User: The target is a putative bacterial endonuclease, or possibly one domain of it, and the binder is a nanobody.

Target sequence: MEKYYVYLLVSLMDNSWYIGYTSNLDERIIQHNSGRTITTSKKMPWEILYYEVSFTKQDAIAREKYLKSGMGRRYLKNRLKNQLDF

Starting nanobody: EVQLVESGGGLVQAGDSLRLSCTASGRDFIILFSAWFRQAPGKEREFVSVIKWSDGSADYADSVRGRFSISADSAKNTVYLQMNSLKPEDTAVYYCAVLVEPLEGSPRPSGLRRHWGQGTQVTVSS

The two are predicted to dock like this:
């Protein structure tokens, strides 16, 4: 059964967020931190704060869209409040 | 488990140089990135510099570019920040941080999270 991850990264440089989805979380996080030049990304390195697993691509895509919205961002800030204080 | 100890801070005059060190200790870790941050009184912690350990590539905040240089010594698990042409505006507590590779058998998200040191004070008088 294929797993799809919807994930949240935070930049060590400016604390900005990046939300995406992937079928291979470890590889995608490494890609965010490796193959792009610092000048292209300007915000490397990235650390992971959160992820969810879906068993269909369509559910992952829908969830990613929600989490990128203003309501989704508020949801994540509340859910991760203890983690975000550090 | 990674523990970080910064050293090398102190009181200097404007125009002076200072070198900070940050040594990582613990067992079963590989450092991917090291970074320096600073926090002046009443201000938010800000990014200073970062280095990728695999190839030595580095980046800097615009406020320190050309004056500060970051380097890493993998044999000593130590990252350095060489600070030249210091200004009073550089006065802050300097913190190092590392991002380590996940260990086999550990939760992967926690392995790709930064670890912090306790900080070292740098004071630049005019």
């Amino acid at each position: 059964m294929e797993k799809y991850y919807v994930y949240l990264l935070v930049s060590l440089m400016d604390n900005s967020w990046y939300i995406g989805y992937t079928s291979n979380l470890d590889e995608r996080i490494i890609q965010h931190n490796s193959g792009r030049t610092i000048t292209t990304s300007k915000k490397m390195p990235w650390e992971i704060l959160y992820y969810e697993v879906s068993f269909t691509k369509q559910d992952a895509i829908a969830r990613e869209k929600y989490l990128k919205s203003g309501m989704g961002r508020r949801y994540l800030k509340n859910r991760l409040k203890n983690q975000l204080d550090f | 488990e990674v523990q970080l100890v910064e050293s090398g801070g102190g009181l200097v005059q404007a125009g002076d140089s200072l070198r900070l060190s940050c040594t990582a200790s613990g067992r079963d870790f590989i450092i991917l990135f090291s970074a320096w941050f600073r926090q002046a009184p009443g201000k938010e912690r800000e990014f200073v510099s970062v280095i990728k350990w695999s190839d030595g590539s580095a980046d800097y905040a615009d406020s320190v570019r050309g004056r500060f240089s970051i380097s890493a010594d993998s044999a000593k698990n130590t990252v350095y920040l060489q600070m030249n042409s210091l200004k009073p505006e550089d006065t802050a507590v300097y913190y190092c941080a590392v991002l380590v590779e996940p260990l086999e058998g550990s939760p992967r998200p926690s392995g790709l999270r930064r670890h912090w040191g306790q900080g070292t004070q740098v004071t630049v008088s005019s």

What is the site like?

Expert: It spans a helix carrying target D26, I29 and N33, a strand carrying E47, I48 and Y51, and loops carrying L12, M13 and P45. Numbering runs sequentially along each chain, without an antibody scheme. All structures and outcomes here are computed, not measured.

User: The first candidate is F33Y, in CDR1. The binder's F33 rests against target N33 and P45. How does it fare?

Expert: It ranks far lower than the start, which remains the running best. No reliable pose emerges. Tyrosine adds only a hydroxyl, so the spot may lack room or a hydrogen-bonding partner for it.

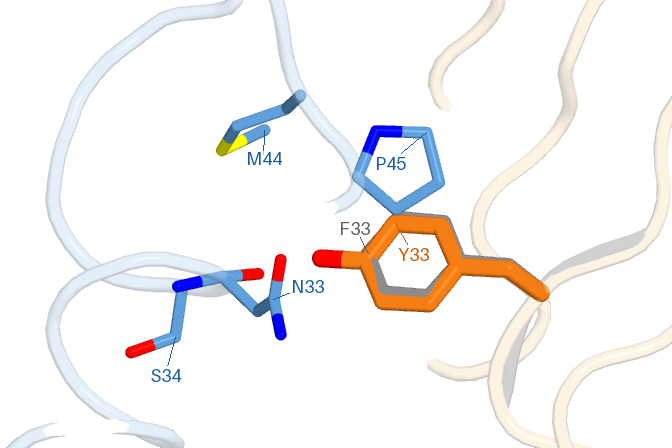
F33Y overlaid on the earlier pose near target N33 and P45, with the old side chain gray, the new one orange and target residues blue. These views use one predicted model apiece and draw its polar contacts as dashes; the text goes by what most predictions agree on, which may be fewer bonds.

User: What about F33D+L112F? The same phenylalanine changes, along with CDR3's L112, which contacts target I29.

Expert: This is a far poorer predicted binder, again without a trustworthy pose. A charge beside target P45 could be costly, as could a bulky ring at I29, but the two effects cannot be separated.

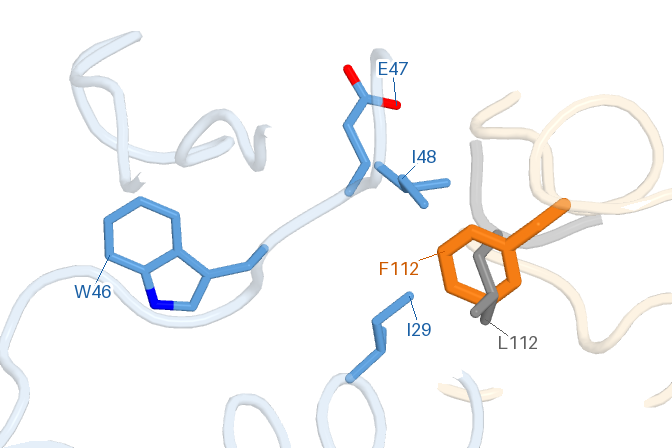
L112F overlaid on the earlier pose, with target I29, W46, E47 and I48.

User: L99F+R114Y changes CDR3. L99 grazes target N33, P45, W46 and E47. R114 lies against target L12 and E47, with a salt bridge and a backbone hydrogen bond to E47. What happens?

Expert: The calculation disfavors the pair and cannot place the binder with confidence. Tyrosine cannot form the salt bridge, a plausible cost, though the larger residue at 99 may also contribute.

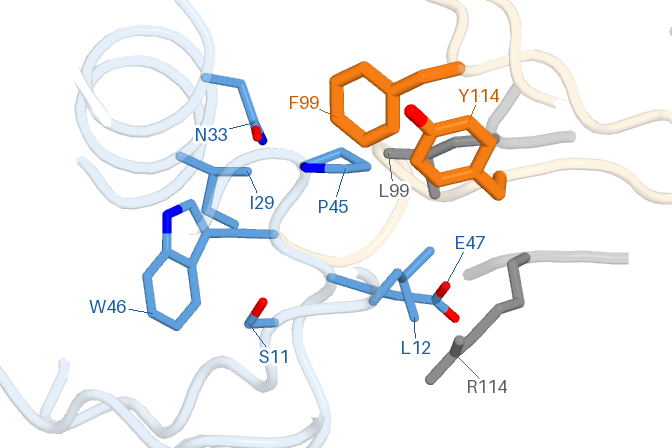
L99F+R114Y beside target L12, N33, P45 and E47.

User: And L112H, replacing the leucine against target I29?

Expert: It ranks higher and becomes the running best. H112 keeps the I29 contact, adds target I48, and forms a backbone-to-backbone hydrogen bond with I48. That bond does not use the side chain, so histidine may help indirectly, by letting CDR3 settle against the strand.

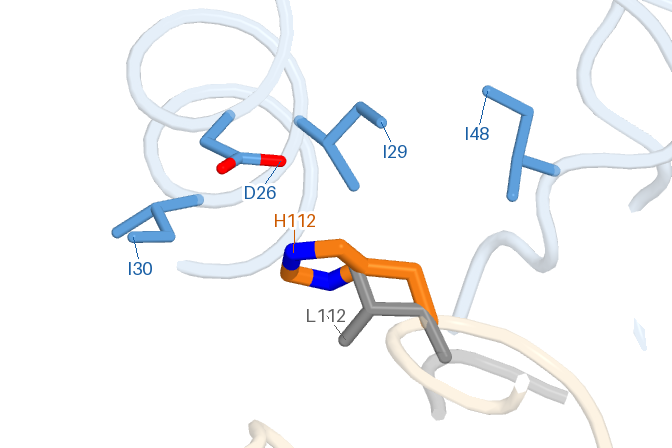
L112H with target D26, I29, I30 and I48.

User: Next is R108P+P109L, in CDR3. In the running best, neither old residue keeps a consistent target contact. What is the outcome?

Expert: The modelled interaction gets stronger, and both mutations carry forward. P108 only brushes target D26, while L109 nestles against target L25 and Y51 and hydrogen-bonds through its backbone to D26. Leucine plausibly covers a hydrophobic patch, although moving the proline may also reshape the loop.

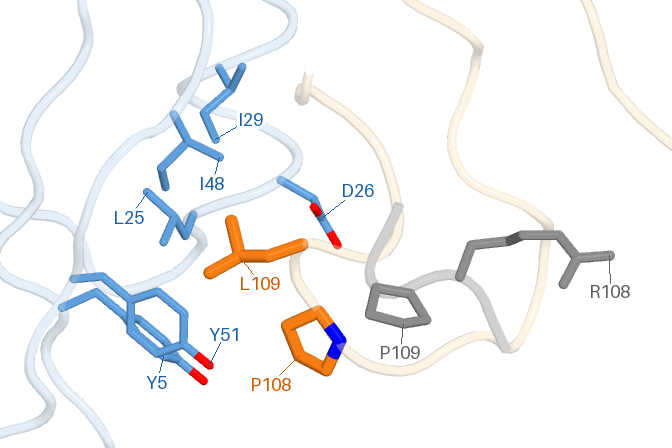
R108P+P109L with target L25, D26 and Y51, the old binder overlaid on the new pose.

User: How does F33L+P107L do? F33 now touches target N33, M44 and P45, while CDR3's P107 has no lasting contact.

Expert: It is predicted to be very damaging. L33 keeps M44 and P45 but loses N33, and L107 skims target D26. Binder R113 gains a salt bridge to target E47, but V50 loses target P45, D59 loses target M13, and L109 loses its bond to D26. Either mutation could be unsettling the wider interface.

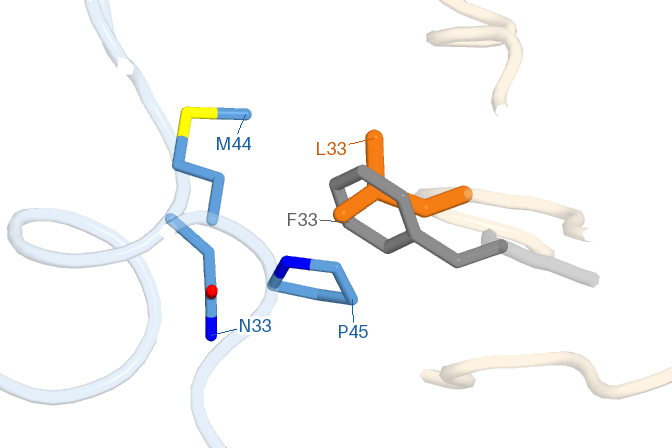
F33L beside target N33, M44 and P45.

User: Consider D59E+R113S. D59, in CDR2, sits against target M13, and R113, in CDR3, hydrogen-bonds to the backbone of target I48.

Expert: This candidate ranks far below the running best, with no dependable pose. Serine is probably too short to replace arginine's bond, but the longer acid at 59 may share the responsibility.

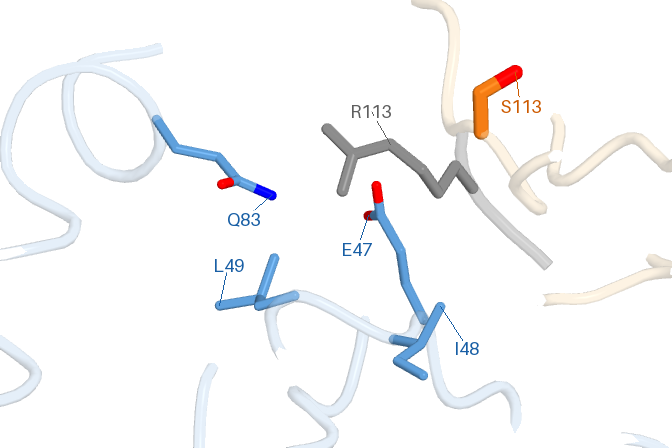
R113S near target E47, I48, L49 and Q83.

User: What does L99V+L109Y do? L99 now contacts target L12 and P45. L109 covers target L25 and Y51 and bonds to D26.

Expert: The modelled interaction gets much weaker. V99 hardly reaches L12, and Y109 holds no persistent contact. Valine may be too short and tyrosine too bulky, though neither is tested alone.

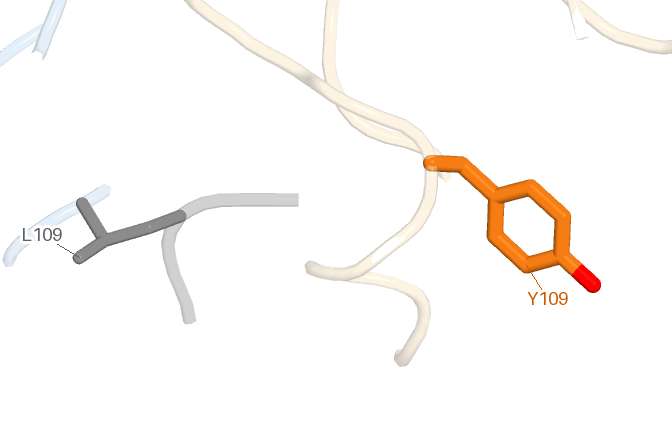
L109Y, with the old binder overlaid on the new pose and no target residue near enough to draw.

User: And V50A+L99G? V50, in CDR2, touches target P45, and L99 touches both L12 and P45.

Expert: The pair is disfavored, and the binder adopts a different pose. A50 meets target M13 instead, while G99 has no stable contact. Trimming both side chains probably removes the hydrophobic support around P45.

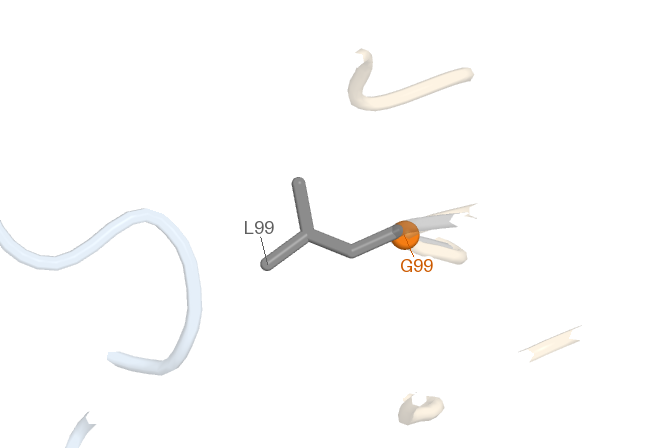
L99G, with the old binder overlaid on the new pose and no target residue within drawing range.

User: D59K reverses the charge of the CDR2 residue lying against target M13. What is predicted?

Expert: It is a better predicted binder and takes over as the running best. K59 retains M13 and adds hydrogen bonds to the backbone of target S41 and K42. Lysine's long chain can likely lie along the methionine while its amino group donates to backbone carbonyls, which a charged aspartate or glutamate cannot do.

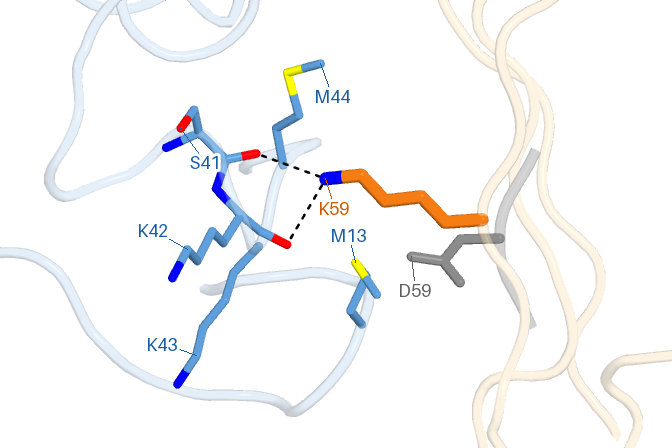
D59K with target M13, S41, K42 and M44.

User: What about E101Q? This CDR3 glutamate has no regular contact with the target.

Expert: It is predicted to be tolerated, ranking about level, and is not carried forward. Q101 just grazes target I30. The position seems too peripheral for its charge to matter much.

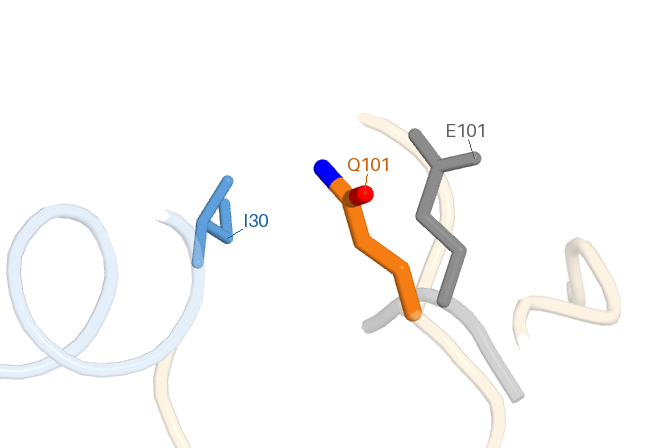
E101Q next to target I30.

User: R114N replaces the arginine that lies against target L12 and E47 and makes the salt bridge to E47. How does it compare?

Expert: It ranks much lower. N114 still touches both residues and hydrogen-bonds to E47 through backbone and side chain, but the salt bridge is gone. Binder L99 also loses target L12 and P45, while H112 picks up target I30. With only one mutation involved, this suggests that neutral hydrogen bonds cannot replace arginine's charge and reach.

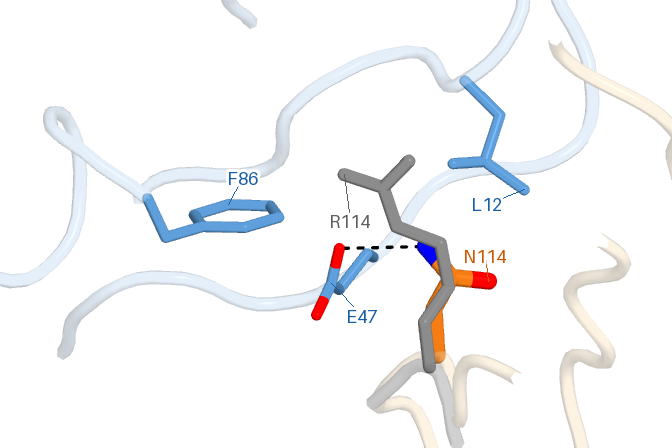
R114N with target L12, E47 and F86.

User: L109P+H112L restores two starting residues. L109 currently contacts target I48 and Y51, and H112 touches I29 and pairs with the I48 backbone. What follows?

Expert: The result is a poorer predicted binder. Yet P109 keeps both contacts, and L112 keeps I29 and the backbone bond while adding target I30. Binder P102 also gains target D26 and I30, and P108 gains target Y5. The contacts do not explain the drop, but they show that the I48 bond does not require histidine.

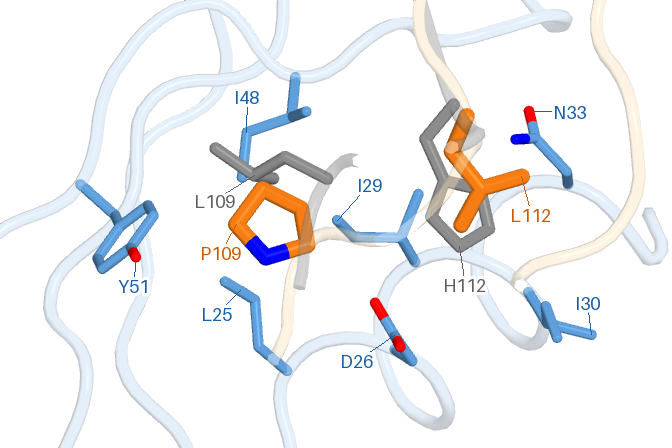
L109P+H112L with target I29, I30, I48 and Y51.

User: F33A removes the ring that rests on target N33 and P45. What does that do?

Expert: The ranking is essentially unchanged, and the running best keeps F33. A33 still touches P45, and the pose shifts so that binder L32 meets target N33 and P45. Binder V50 moves from target P45 to M13, while framework F37 and F47 lose target L12 and M13, respectively. The neighboring leucine appears to compensate, so the ring is not indispensable.

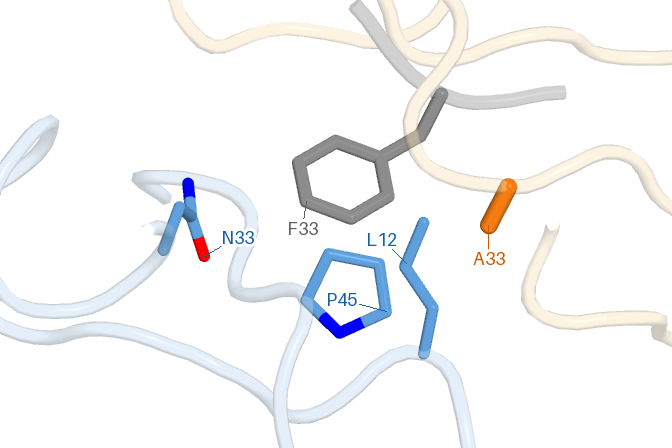
F33A with target L12, N33 and P45.

User: And F33S+P108Y? F33 has those same contacts, and P108 lightly touches target D26.

Expert: This one ranks lower. S33 touches P45, Y108 has no sustained contact, and the pose shifts with the same gains and losses as for F33A. The shift alone therefore seems an unlikely cause. Serine's polarity beside P45 or the loss of the loop's proline could be responsible.

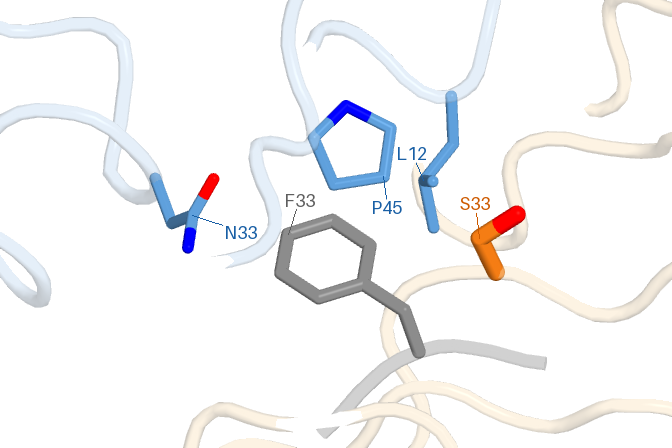
F33S with target L12, N33 and P45.

User: How about L32A+P102R, in CDR1 and CDR3? Neither old residue touches the target consistently in the running best.

Expert: The pair is predicted to be advantageous and becomes the running best. A32 stays clear of the target, R102 settles against target D26, and binder L99 gains target E47. Arginine near an acid is chemically sensible, but no salt bridge appears, and the gain cannot be assigned to either mutation alone.

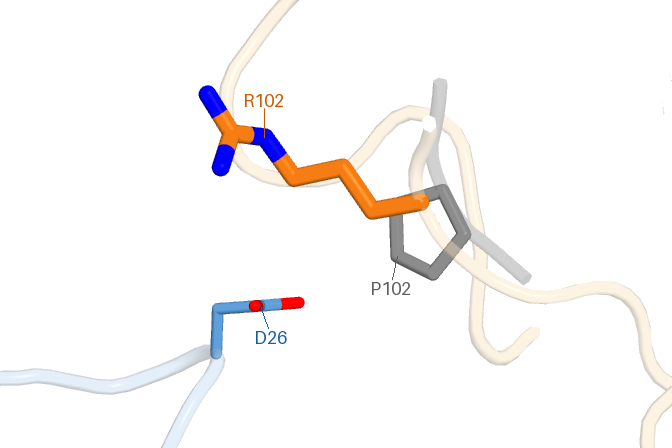
P102R beside target D26.

User: Which design is best overall?

Expert: The one carrying L32A+D59K+P102R+R108P+P109L+L112H. It ranks far higher than the start, and its interface is confidently predicted.

Final nanobody: EVQLVESGGGLVQAGDSLRLSCTASGRDFIIAFSAWFRQAPGKEREFVSVIKWSDGSAKYADSVRGRFSISADSAKNTVYLQMNSLKPEDTAVYYCAVLVERLEGSPPLSGHRRHWGQGTQVTVSS

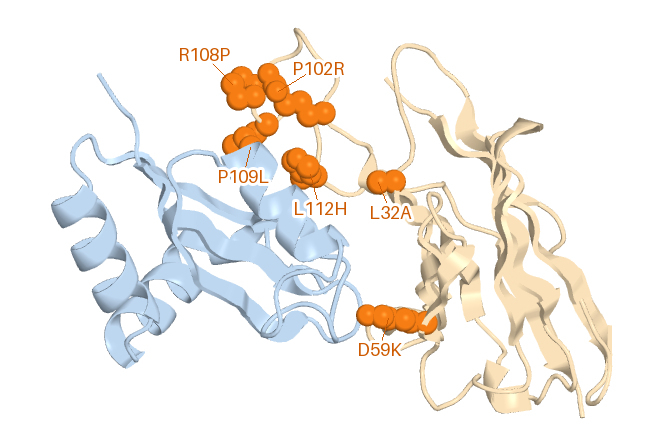
The whole final complex, with the target pale blue, the binder pale orange and side chains that differ from the start shown as orange spheres.

User: What does this target want from a binder?

Expert: The predictions favor a hydrophobic center surrounded by long, basic side chains. In the center, binder F33, V50 and L99 gather around target P45, with L99 and F37 on target L12 and F47 on M13. Leucine at 109 covers target L25, I48 and Y51, and framework W116 meets target F86.

Around these, single mutations support arginine at 114 for the salt bridge to target E47, lysine at 59 for the backbone of target S41, K42 and M44, and histidine at 112, which in the final design touches target I29 and hydrogen-bonds to D26 and I48. Arginine at 113, bonding to the I48 backbone, and at 102, against D26, also fit, though they are tested only in pairs.

The calculation most clearly disfavors tyrosine at 33 and asparagine at 114, whereas alanine at 33 and glutamine at 101 are tolerated. Paired mutations also caution against leucine or polar residues at 33, shrinking 50, 99 or 113, and placing tyrosine or phenylalanine in the CDR3 positions tried.